Client: The target is a DNA-binding MarR family transcriptional regulator: MSKQTLIAEITEAVVRFQNATDRVDAAAAGVLGVNRTDLLCIGLLLRNGGMTAGRLAVEAGLSPAATTAAIERLENFGYAARTKDEADRRRVLVTATPLAEERVEKVYGPVRPAGTAVLSRYTRTELETIHRFLVQGEELQDHQAERIRDQRVK

The starting nanobody, numbered sequentially, is: QVQLQESGGGSVQAGGSLRLSCVASGSDFSLMAFDWYRQAPGKQRELVAGIARFGTAKYGDFVKGRFTISRDNAKNTVYLQMDSLKPEDTAVYYCAAFYYELRGGLALYWGHGTQVTVSS

A model of the two together, with the target as the first chain:
């Protein structure tokens, strides 16, 4: 197989992998009874702990209005709650609830051991190469996201 | 940056008990979830138990009520209480940790492992 052919196949495999990941998230949103925006917010709240609505909007890439709507839906489902920040009583923090965590773990928990099993089949040298590719790919995608964000689309 | 140190392994007779500990440093312990895995020689790593941030536990089918996972956020420590041990439980036991991510917490941080040996 030529180097050019292998590069093309890797590029196509990345696209298919991203699409497969999107299908997992879509299935998870369906089982949880939420839309994709709500699922993103649950993940950010679980990952980062309590956050203000303003920080959540920035991290999720949402308008303030869309963020408020998402928070309200999550509260209605029992997946998020508002609390006062003990360090600054004038601030309200949004947090994911134990119910949200329980449901997310049931849905996503099996992915981790399955992923570990797949990676364990590679040699140390192969894993080092894969890791280097993924790090370089992340940097590339971050630069592309910044470039695209600076463009105007009509 | 997350570092995990297991302890509490050793040798016991069948039917005995051990308690494993995993101390975590270098991160926000209360935001992390933890798994225990085990690996016997020539076998693949398998999930033993997991514990979420709020304390929800899960167990591999082979555990059958014999093991209990717990966490102490004040001590940055996760425990695995192993009772009614059998020779087939002989393995290296690994603590693994992760933050929740949309894609199932793909980043796993691993400890170095602690040996458990169960004699007939």
């Amino acid at each position: 197989m030529s180097k050019q052919t292998l590069i093309a196949e890797i590029t196509e495999a990345v696209v298919r992998f991203q699409n497969a990941t999107d299908r997992v998230d879509a299935a998870a949103a369906g089982v949880l009874g939420v839309n994709r925006t709500d699922l993103l917010c649950i993940g950010l709240l679980l990952r980062n702990g309590g956050m203000t609505a303003g920080r959540l909007a920035v991290e999720a890439g949402l308008s303030p209005a869309a963020t408020t709507a998402a928070i309200e839906r999550l509260e209605n489902f029992g997946y998020a709650a508002r609390t006062k920040d003990e360090a600054d009583r004038r601030r309200v923090l949004v947090t994911a609830t134990p119910l949200a965590e329980e449901r997310v773990e049931k849905v996503y928990g099996p992915v981790r051991p399955a992923g570990t099993a797949v990676l364990s089949r590679y040699t140390r040298t192969e894993l080092e190469t894969i890791h280097r590719f993924l790090v370089q790919g992340e940097e590339l995608q971050d630069h592309q996201a910044e470039r695209i964000r600076d463009q105007r689309v009509k | 940056q997350v570092q995990l140190q297991e302890s509490g392994g050793g040798s016991v007779q069948a039917g005995g008990s051990l308690r494993l500990s995993c101390v975590a440093s270098g991160s926000d312990f209360s935001l992390m979830a933890f798994d225990w895995y085990r690996q016997a020689p020539g076998k693949q790593r398998e999930l033993v138990a997991g514990i979420a941030r709020f304390g929800t536990a899960k167990y591999g089918d082979f555990v059958k009520g014999r093991f209990t996972i717990s966490r102490d956020n004040a001590k940055n420590t996760v425990y695995l209480q192993m009772d009614s041990l059998k020779p087939e439980d002989t393995a290296v036991y690994y603590c693994a940790a992760f933050y929740y991510e949309l894609r199932g917490g793909l980043a796993l941080y691993w400890g170095h492992g602690t040996q458990v040996t169960v004699s007939s």

Consultant: All structures and changes in binding here are computational predictions, not measurements.

Client: Would p.Gly105Phe/p.Leu106Asn be predicted to bind more weakly than the starting design, or more strongly?

Consultant: More strongly, most likely. In CDR3, Gly105 only grazes target Arg112, and Leu106 has no stable contact. Phe105 now rests against target Phe17, Gly115 and Leu119, a nonpolar patch suited to a ring, while Asn106 hydrogen-bonds to Arg112. Binder Leu108 also reaches Arg112, although binder Leu102 loses a backbone hydrogen bond. Either substitution could contribute, and both carry forward.

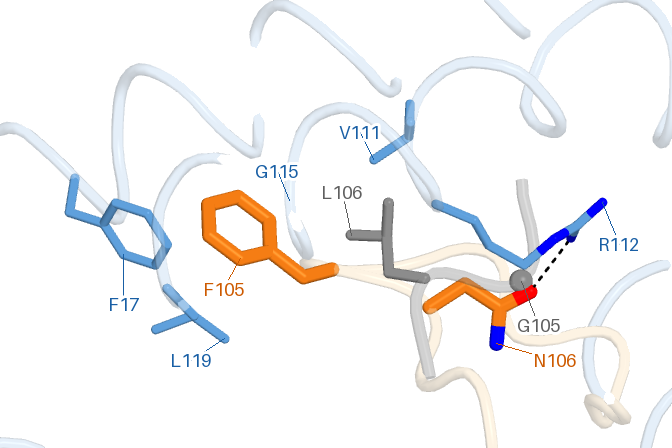
p.Gly105Phe/p.Leu106Asn near target Phe17, Arg112 and Leu119, with the old binder laid onto the new pose, old side chains gray, new ones orange and target residues blue. Only one of the repeated predictions is pictured each time, with dashes for its possible hydrogen bonds; only those that persist from model to model count as bonds in the text.

Client: Is p.Leu31Ile/p.Gly104Asp a stronger predicted binder than the best design so far?

Consultant: No, weaker. Ile31 in CDR1 touches target Asn48 as leucine does, and Asp104 in CDR3 only skims target Thr21 and Val111. Binder Arg103 loses its salt bridge to target Asp22, and binder Asn106 its hydrogen bond. Replacing a flexible glycine may strain the loop, but the substitutions cannot be separated.

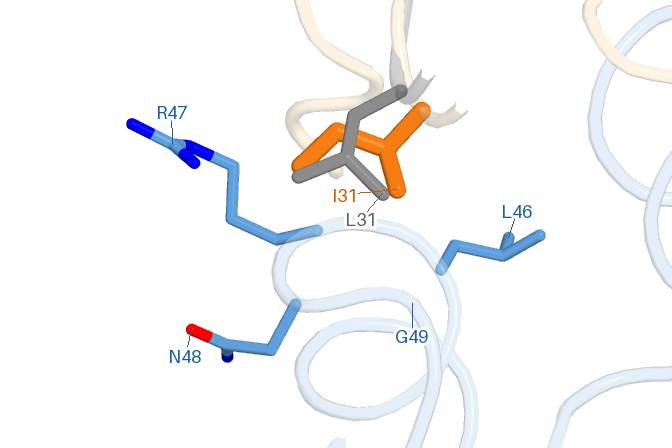
p.Leu31Ile beside target Arg47, Asn48 and Gly49.

Client: Does p.Phe98Ile/p.Leu102Ala weaken the modelled interaction?

Consultant: Yes, greatly, and no reliable pose emerges. Before the change, these CDR3 residues both engage the target: Phe98 lies against Arg112, and Leu102 nestles among Leu39, Gly43, Val104 and Tyr108. Removing the ring and shortening the leucine plausibly strips away important packing, though neither can be blamed alone.

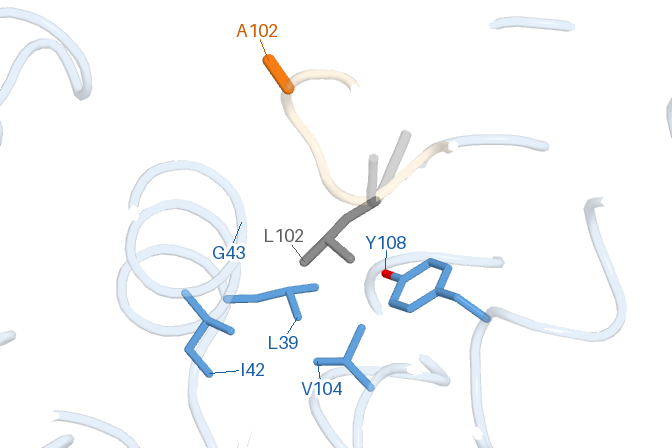
p.Leu102Ala near target Leu39, Val104 and Tyr108, with the variant laid onto the earlier design's pose.

Client: Tell me whether p.Tyr100Trp/p.Asn106Met loses or gains predicted affinity.

Consultant: Neither. Trp100 in CDR3 keeps tyrosine's contacts with target Leu46, Glu101 and Glu105, adding Val104 and a hydrogen bond to that Glu101. Met106 gives up the hydrogen bond to target Arg112 but lies against it and Tyr108. Binder Asp35 also gains a salt bridge to Arg112. Gains and losses may cancel, and the pair is not kept.

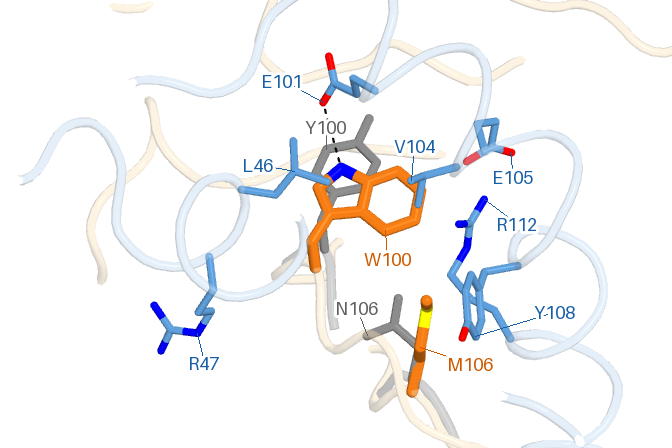
p.Tyr100Trp/p.Asn106Met with target Leu46, Glu101, Tyr108 and Arg112.

Client: Would p.Tyr100Phe/p.Leu102Ser be expected to bind more weakly or more strongly?

Consultant: More weakly, most likely. Phe100 preserves tyrosine's packing. Ser102 touches target Tyr108 and forms a backbone hydrogen bond to it, but no longer reaches target Leu39, Gly43 or Val104. Binder Asn106 also loses its hydrogen bond. A small polar residue in a greasy pocket is the likelier cause, though it is not isolated here.

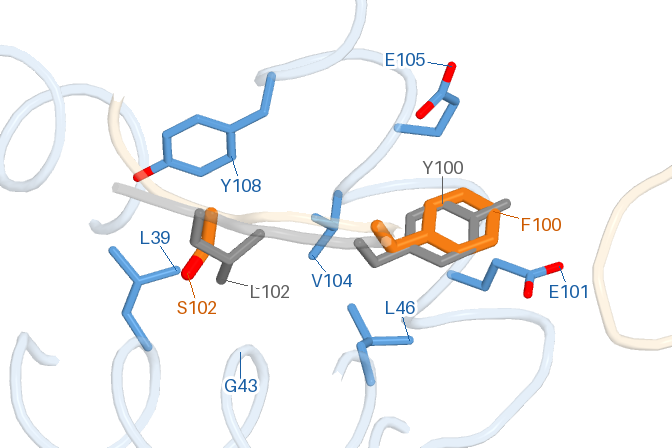
p.Tyr100Phe/p.Leu102Ser among target Leu39, Leu46, Val104 and Tyr108.

Client: Is p.Phe54Leu predicted to be a stronger binder?

Consultant: No, equivalent. In CDR2, leucine covers target Thr97, Pro98 and Glu101 much as phenylalanine does, with a backbone hydrogen bond to that glutamate. An aromatic ring seems unnecessary here, but with nothing gained, Phe54 stays.

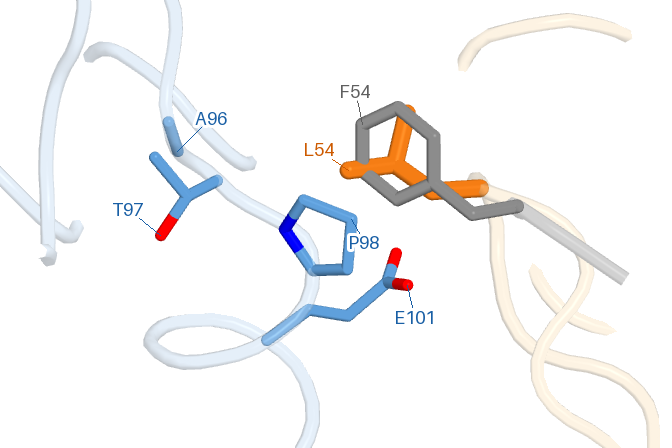
p.Phe54Leu against target Thr97, Pro98 and Glu101.

Client: Does p.Phe98Tyr weaken the predicted interaction?

Consultant: No, it is essentially unaffected. The ring still lies against target Arg112, and the tyrosine now touches and hydrogen-bonds to target Glu105. That bond may only repay the cost of taking polar groups away from water. Phe98 remains.

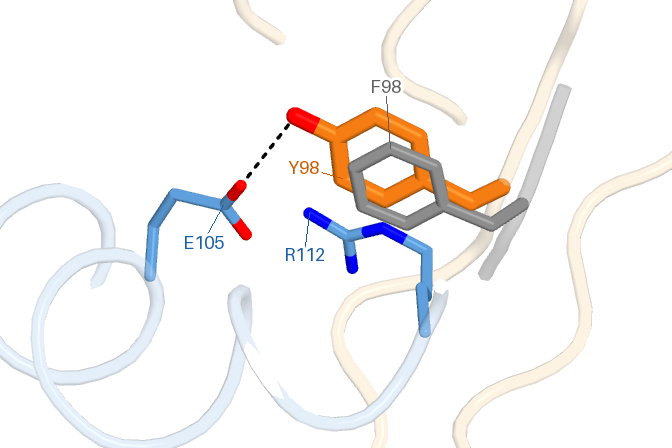
p.Phe98Tyr with target Glu105 and Arg112.

Client: Does p.Leu31Phe/p.Phe105Tyr lose or gain affinity in the predictions?

Consultant: It loses a great deal. Phe31 touches target Gly49 instead of Asn48. Tyr105 leaves the patch of target Phe17, Gly115 and Leu119 for Val111, perhaps because its hydroxyl is a poor fit for nonpolar surroundings. Binder Arg103 loses its bridge to target Asp22, and the binder's hold on target Arg112 loosens. Either substitution could be responsible.

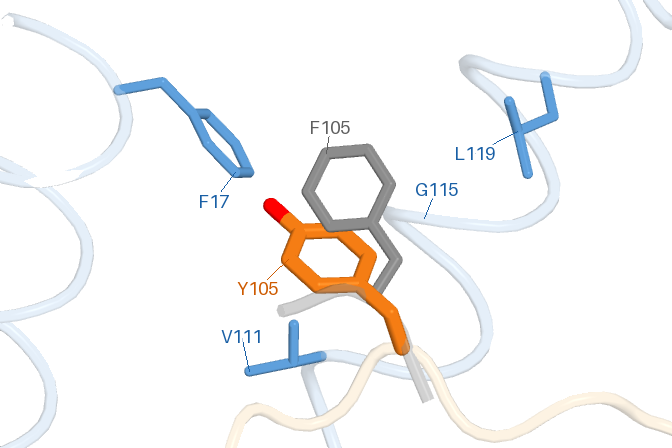
p.Phe105Tyr with target Phe17, Val111, Gly115 and Leu119.

Client: Would p.Leu102Glu come out weaker or stronger in the modelling?

Consultant: Weaker, most likely. Glutamate abandons leucine's contacts with target Leu39, Gly43, Val104 and Tyr108 and touches Leu40 instead. Binder Phe105 also slips off target Phe17. Burying a charge is costly, and the alanine and serine variants likewise fit the idea that this pocket needs a sizeable hydrophobic side chain.

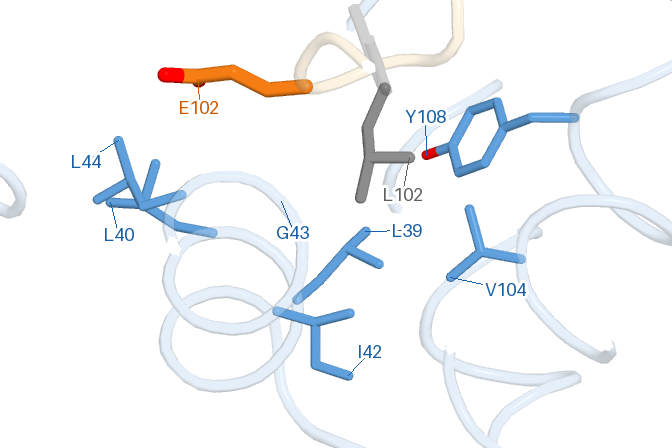
p.Leu102Glu near target Leu39, Leu40, Val104 and Tyr108.

Client: Is p.Tyr99Asn expected to bind more strongly than the best design so far?

Consultant: No, more weakly. Tyr99 in CDR3 lies against target Arg47, which the shorter asparagine hardly reaches. Other CDR3 contacts, with target Phe17, Asp22 and Glu105, also disappear. Aromatic faces pair well with arginine, and this one may help position the loop.

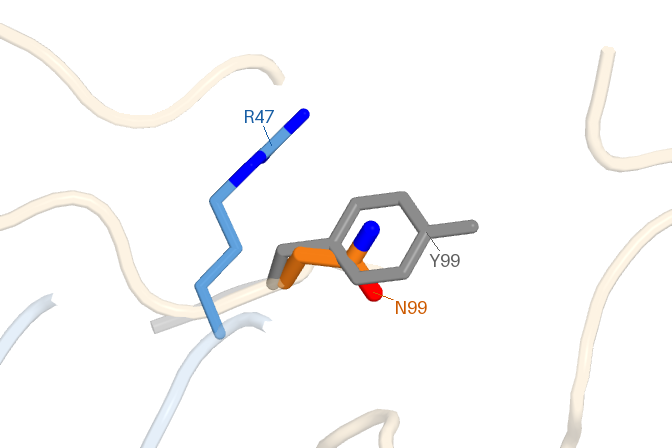
p.Tyr99Asn beside target Arg47.

Client: Does p.Phe54Leu/p.Lys58Arg weaken the computed interaction?

Consultant: No, it is essentially unchanged. Arg58 in CDR2 keeps lysine's salt bridge to target Glu105, although it sits near the like-charged target Arg112. Leu54 loses target Thr97 and Pro98, while the backbones of binder Gly55 and Thr56 gain hydrogen bonds to target Glu101. The loop seems to trade contacts evenly, and neither substitution is kept.

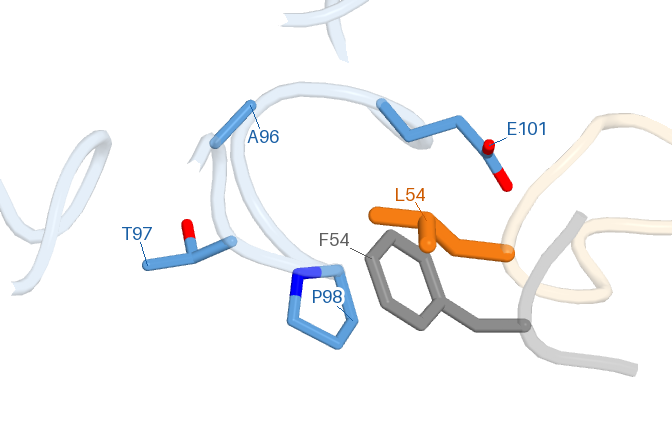
p.Phe54Leu near target Thr97, Pro98 and Glu101.

Client: Tell me whether p.Ala52Leu loses or gains predicted affinity.

Consultant: It gains affinity. Ala52 in CDR2 touches only target Glu101, whereas leucine extends to target Glu102 and Glu105 as well. Binder Thr56 gains a hydrogen bond to Glu102, though binder Leu102 loses touch with target Leu39. Glutamates have nonpolar stems, and leucine probably fills space against them. This becomes the best design so far.

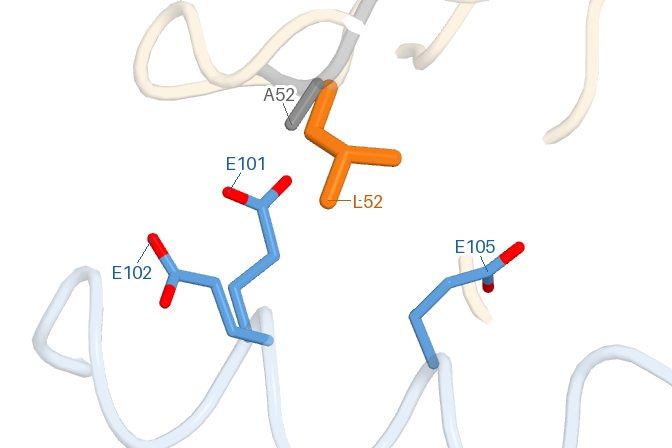
p.Ala52Leu against target Glu101, Glu102 and Glu105.

Client: Would p.Leu31Tyr/p.Asn106Asp be predicted to bind more weakly than that design, or more strongly?

Consultant: More weakly, most likely. Tyr31 touches target Gly49 as well as Asn48, and Asp106 turns the hydrogen bond with target Arg112 into a salt bridge. Both look attractive, but binder Arg103 loses target Asp22, and binder Phe105 loses target Leu119. Those losses may outweigh the gains, with neither substitution singled out.

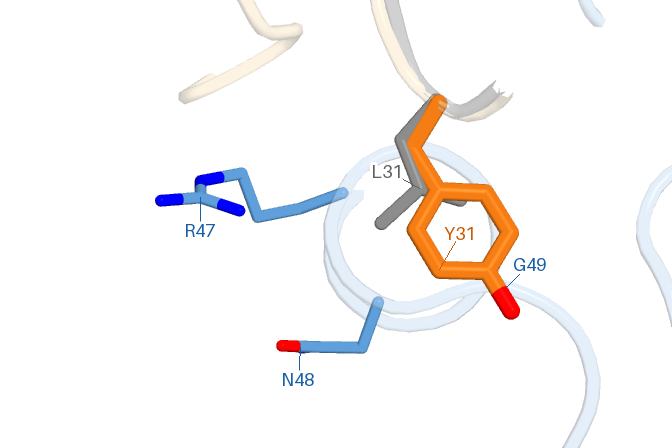
p.Leu31Tyr beside target Arg47, Asn48 and Gly49.

Client: Is p.Leu52Tyr a stronger binder in the predictions?

Consultant: No, weaker. Tyrosine keeps target Glu101 and Glu105 but loses Glu102, as does binder Thr56. Farther away, binder Phe105 loses target Leu119, and binder Asn106 its hydrogen bond. The site seems to favor a middle size, with alanine too short and tyrosine too bulky.

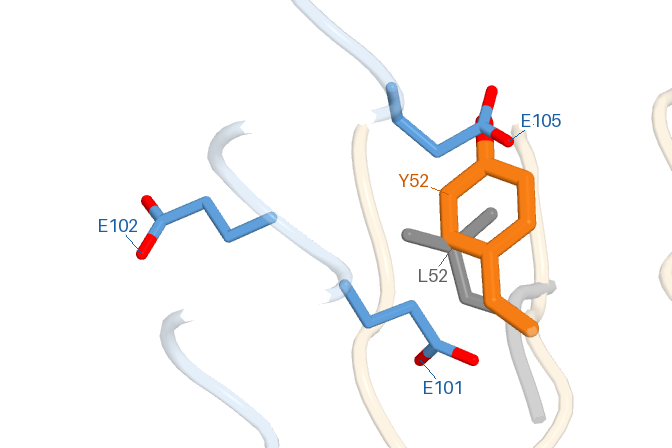
p.Leu52Tyr with target Glu101, Glu102 and Glu105.

Client: Does p.Phe98Tyr/p.Asn106Ser weaken the modelled interaction?

Consultant: Yes, it does. Tyr98 adds hydrogen bonds to target Glu105 and Arg112, but Ser106 touches Arg112 without asparagine's hydrogen bond. Binder Phe105 also loses target Phe17 and Leu119. Since p.Phe98Tyr alone is neutral in an earlier design, suspicion leans toward the serine, though the background has changed.

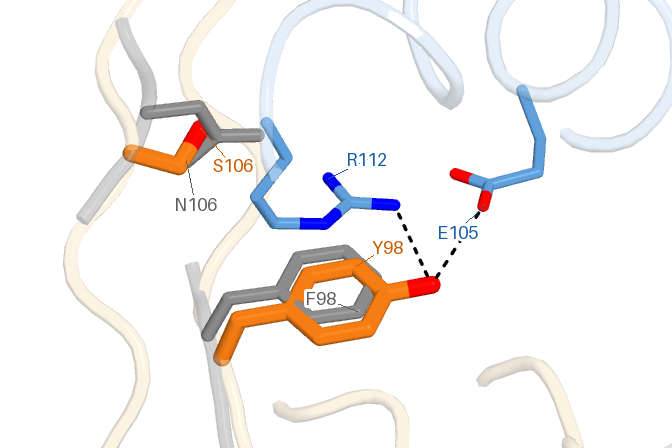
p.Phe98Tyr/p.Asn106Ser with target Glu105 and Arg112.

Client: Does p.Leu31Trp lose or gain predicted affinity?

Consultant: It loses heavily. Tryptophan keeps leucine's contact with target Asn48 and adds Gly49. Binder Leu102 trades target Val104 for Leu39, and binder Arg103 comes near the like-charged target Arg36. These shifts don't fully explain so large a drop. Bulk here may disturb how the binder sits, consistent with the phenylalanine and tyrosine variants.

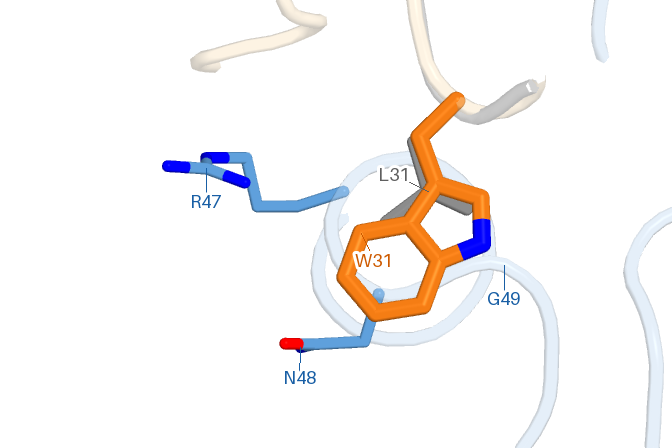
p.Leu31Trp beside target Arg47, Asn48 and Gly49.

Client: Which design is best overall?

Consultant: The one carrying p.Ala52Leu/p.Gly105Phe/p.Leu106Asn, predicted to bind far better than the start and with a confidently modelled interface: QVQLQESGGGSVQAGGSLRLSCVASGSDFSLMAFDWYRQAPGKQRELVAGILRFGTAKYGDFVKGRFTISRDNAKNTVYLQMDSLKPEDTAVYYCAAFYYELRGFNALYWGHGTQVTVSS

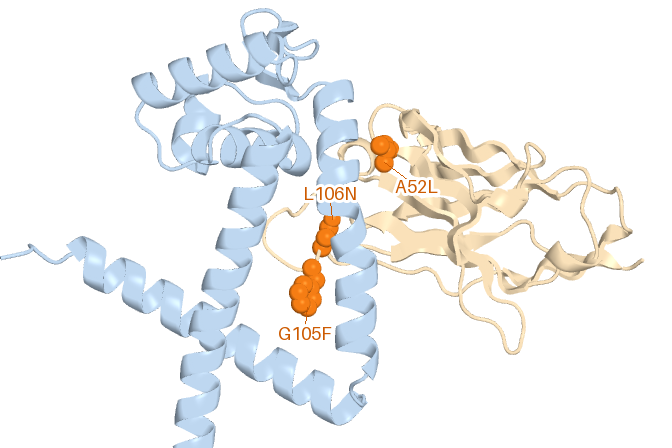
The whole final complex, with the target pale blue, the binder pale orange and side chains that differ from the start as orange spheres.

Client: What does this target want from a binder?

Consultant: The predictions favor well-fitted hydrophobic packing, largely from CDR3. That means binder Leu102 among target Gly43, Val104 and Tyr108, and binder Phe105 on target Phe17, Gly115 and Leu119. They also favor aromatic rings at binder positions 98, 99 and 100, against target Arg112, Arg47 and Leu46 respectively. In CDR2, a medium-sized Leu52 suits the target's glutamate stems, while position 54 accepts phenylalanine or leucine.

Polar contacts complete the modelled interface. Binder Asn106 hydrogen-bonds to target Arg112, and binder Arg53 to the backbone of target Leu46. Salt bridges join binder Lys58 to target Glu105, binder Glu101 to target Arg47, and binder Arg103 to target Asp22 and Asp25, although most of these polar positions are never varied.

On the binder, the predictions argue against small or charged residues at 102, shortening Tyr99, and large rings at 31 or 52. Tyr105 and Asp104 are suspect too, but appear only in pairs. An extra hydrogen bond or salt bridge is no guarantee of better predicted binding, especially when existing packing is lost alongside it.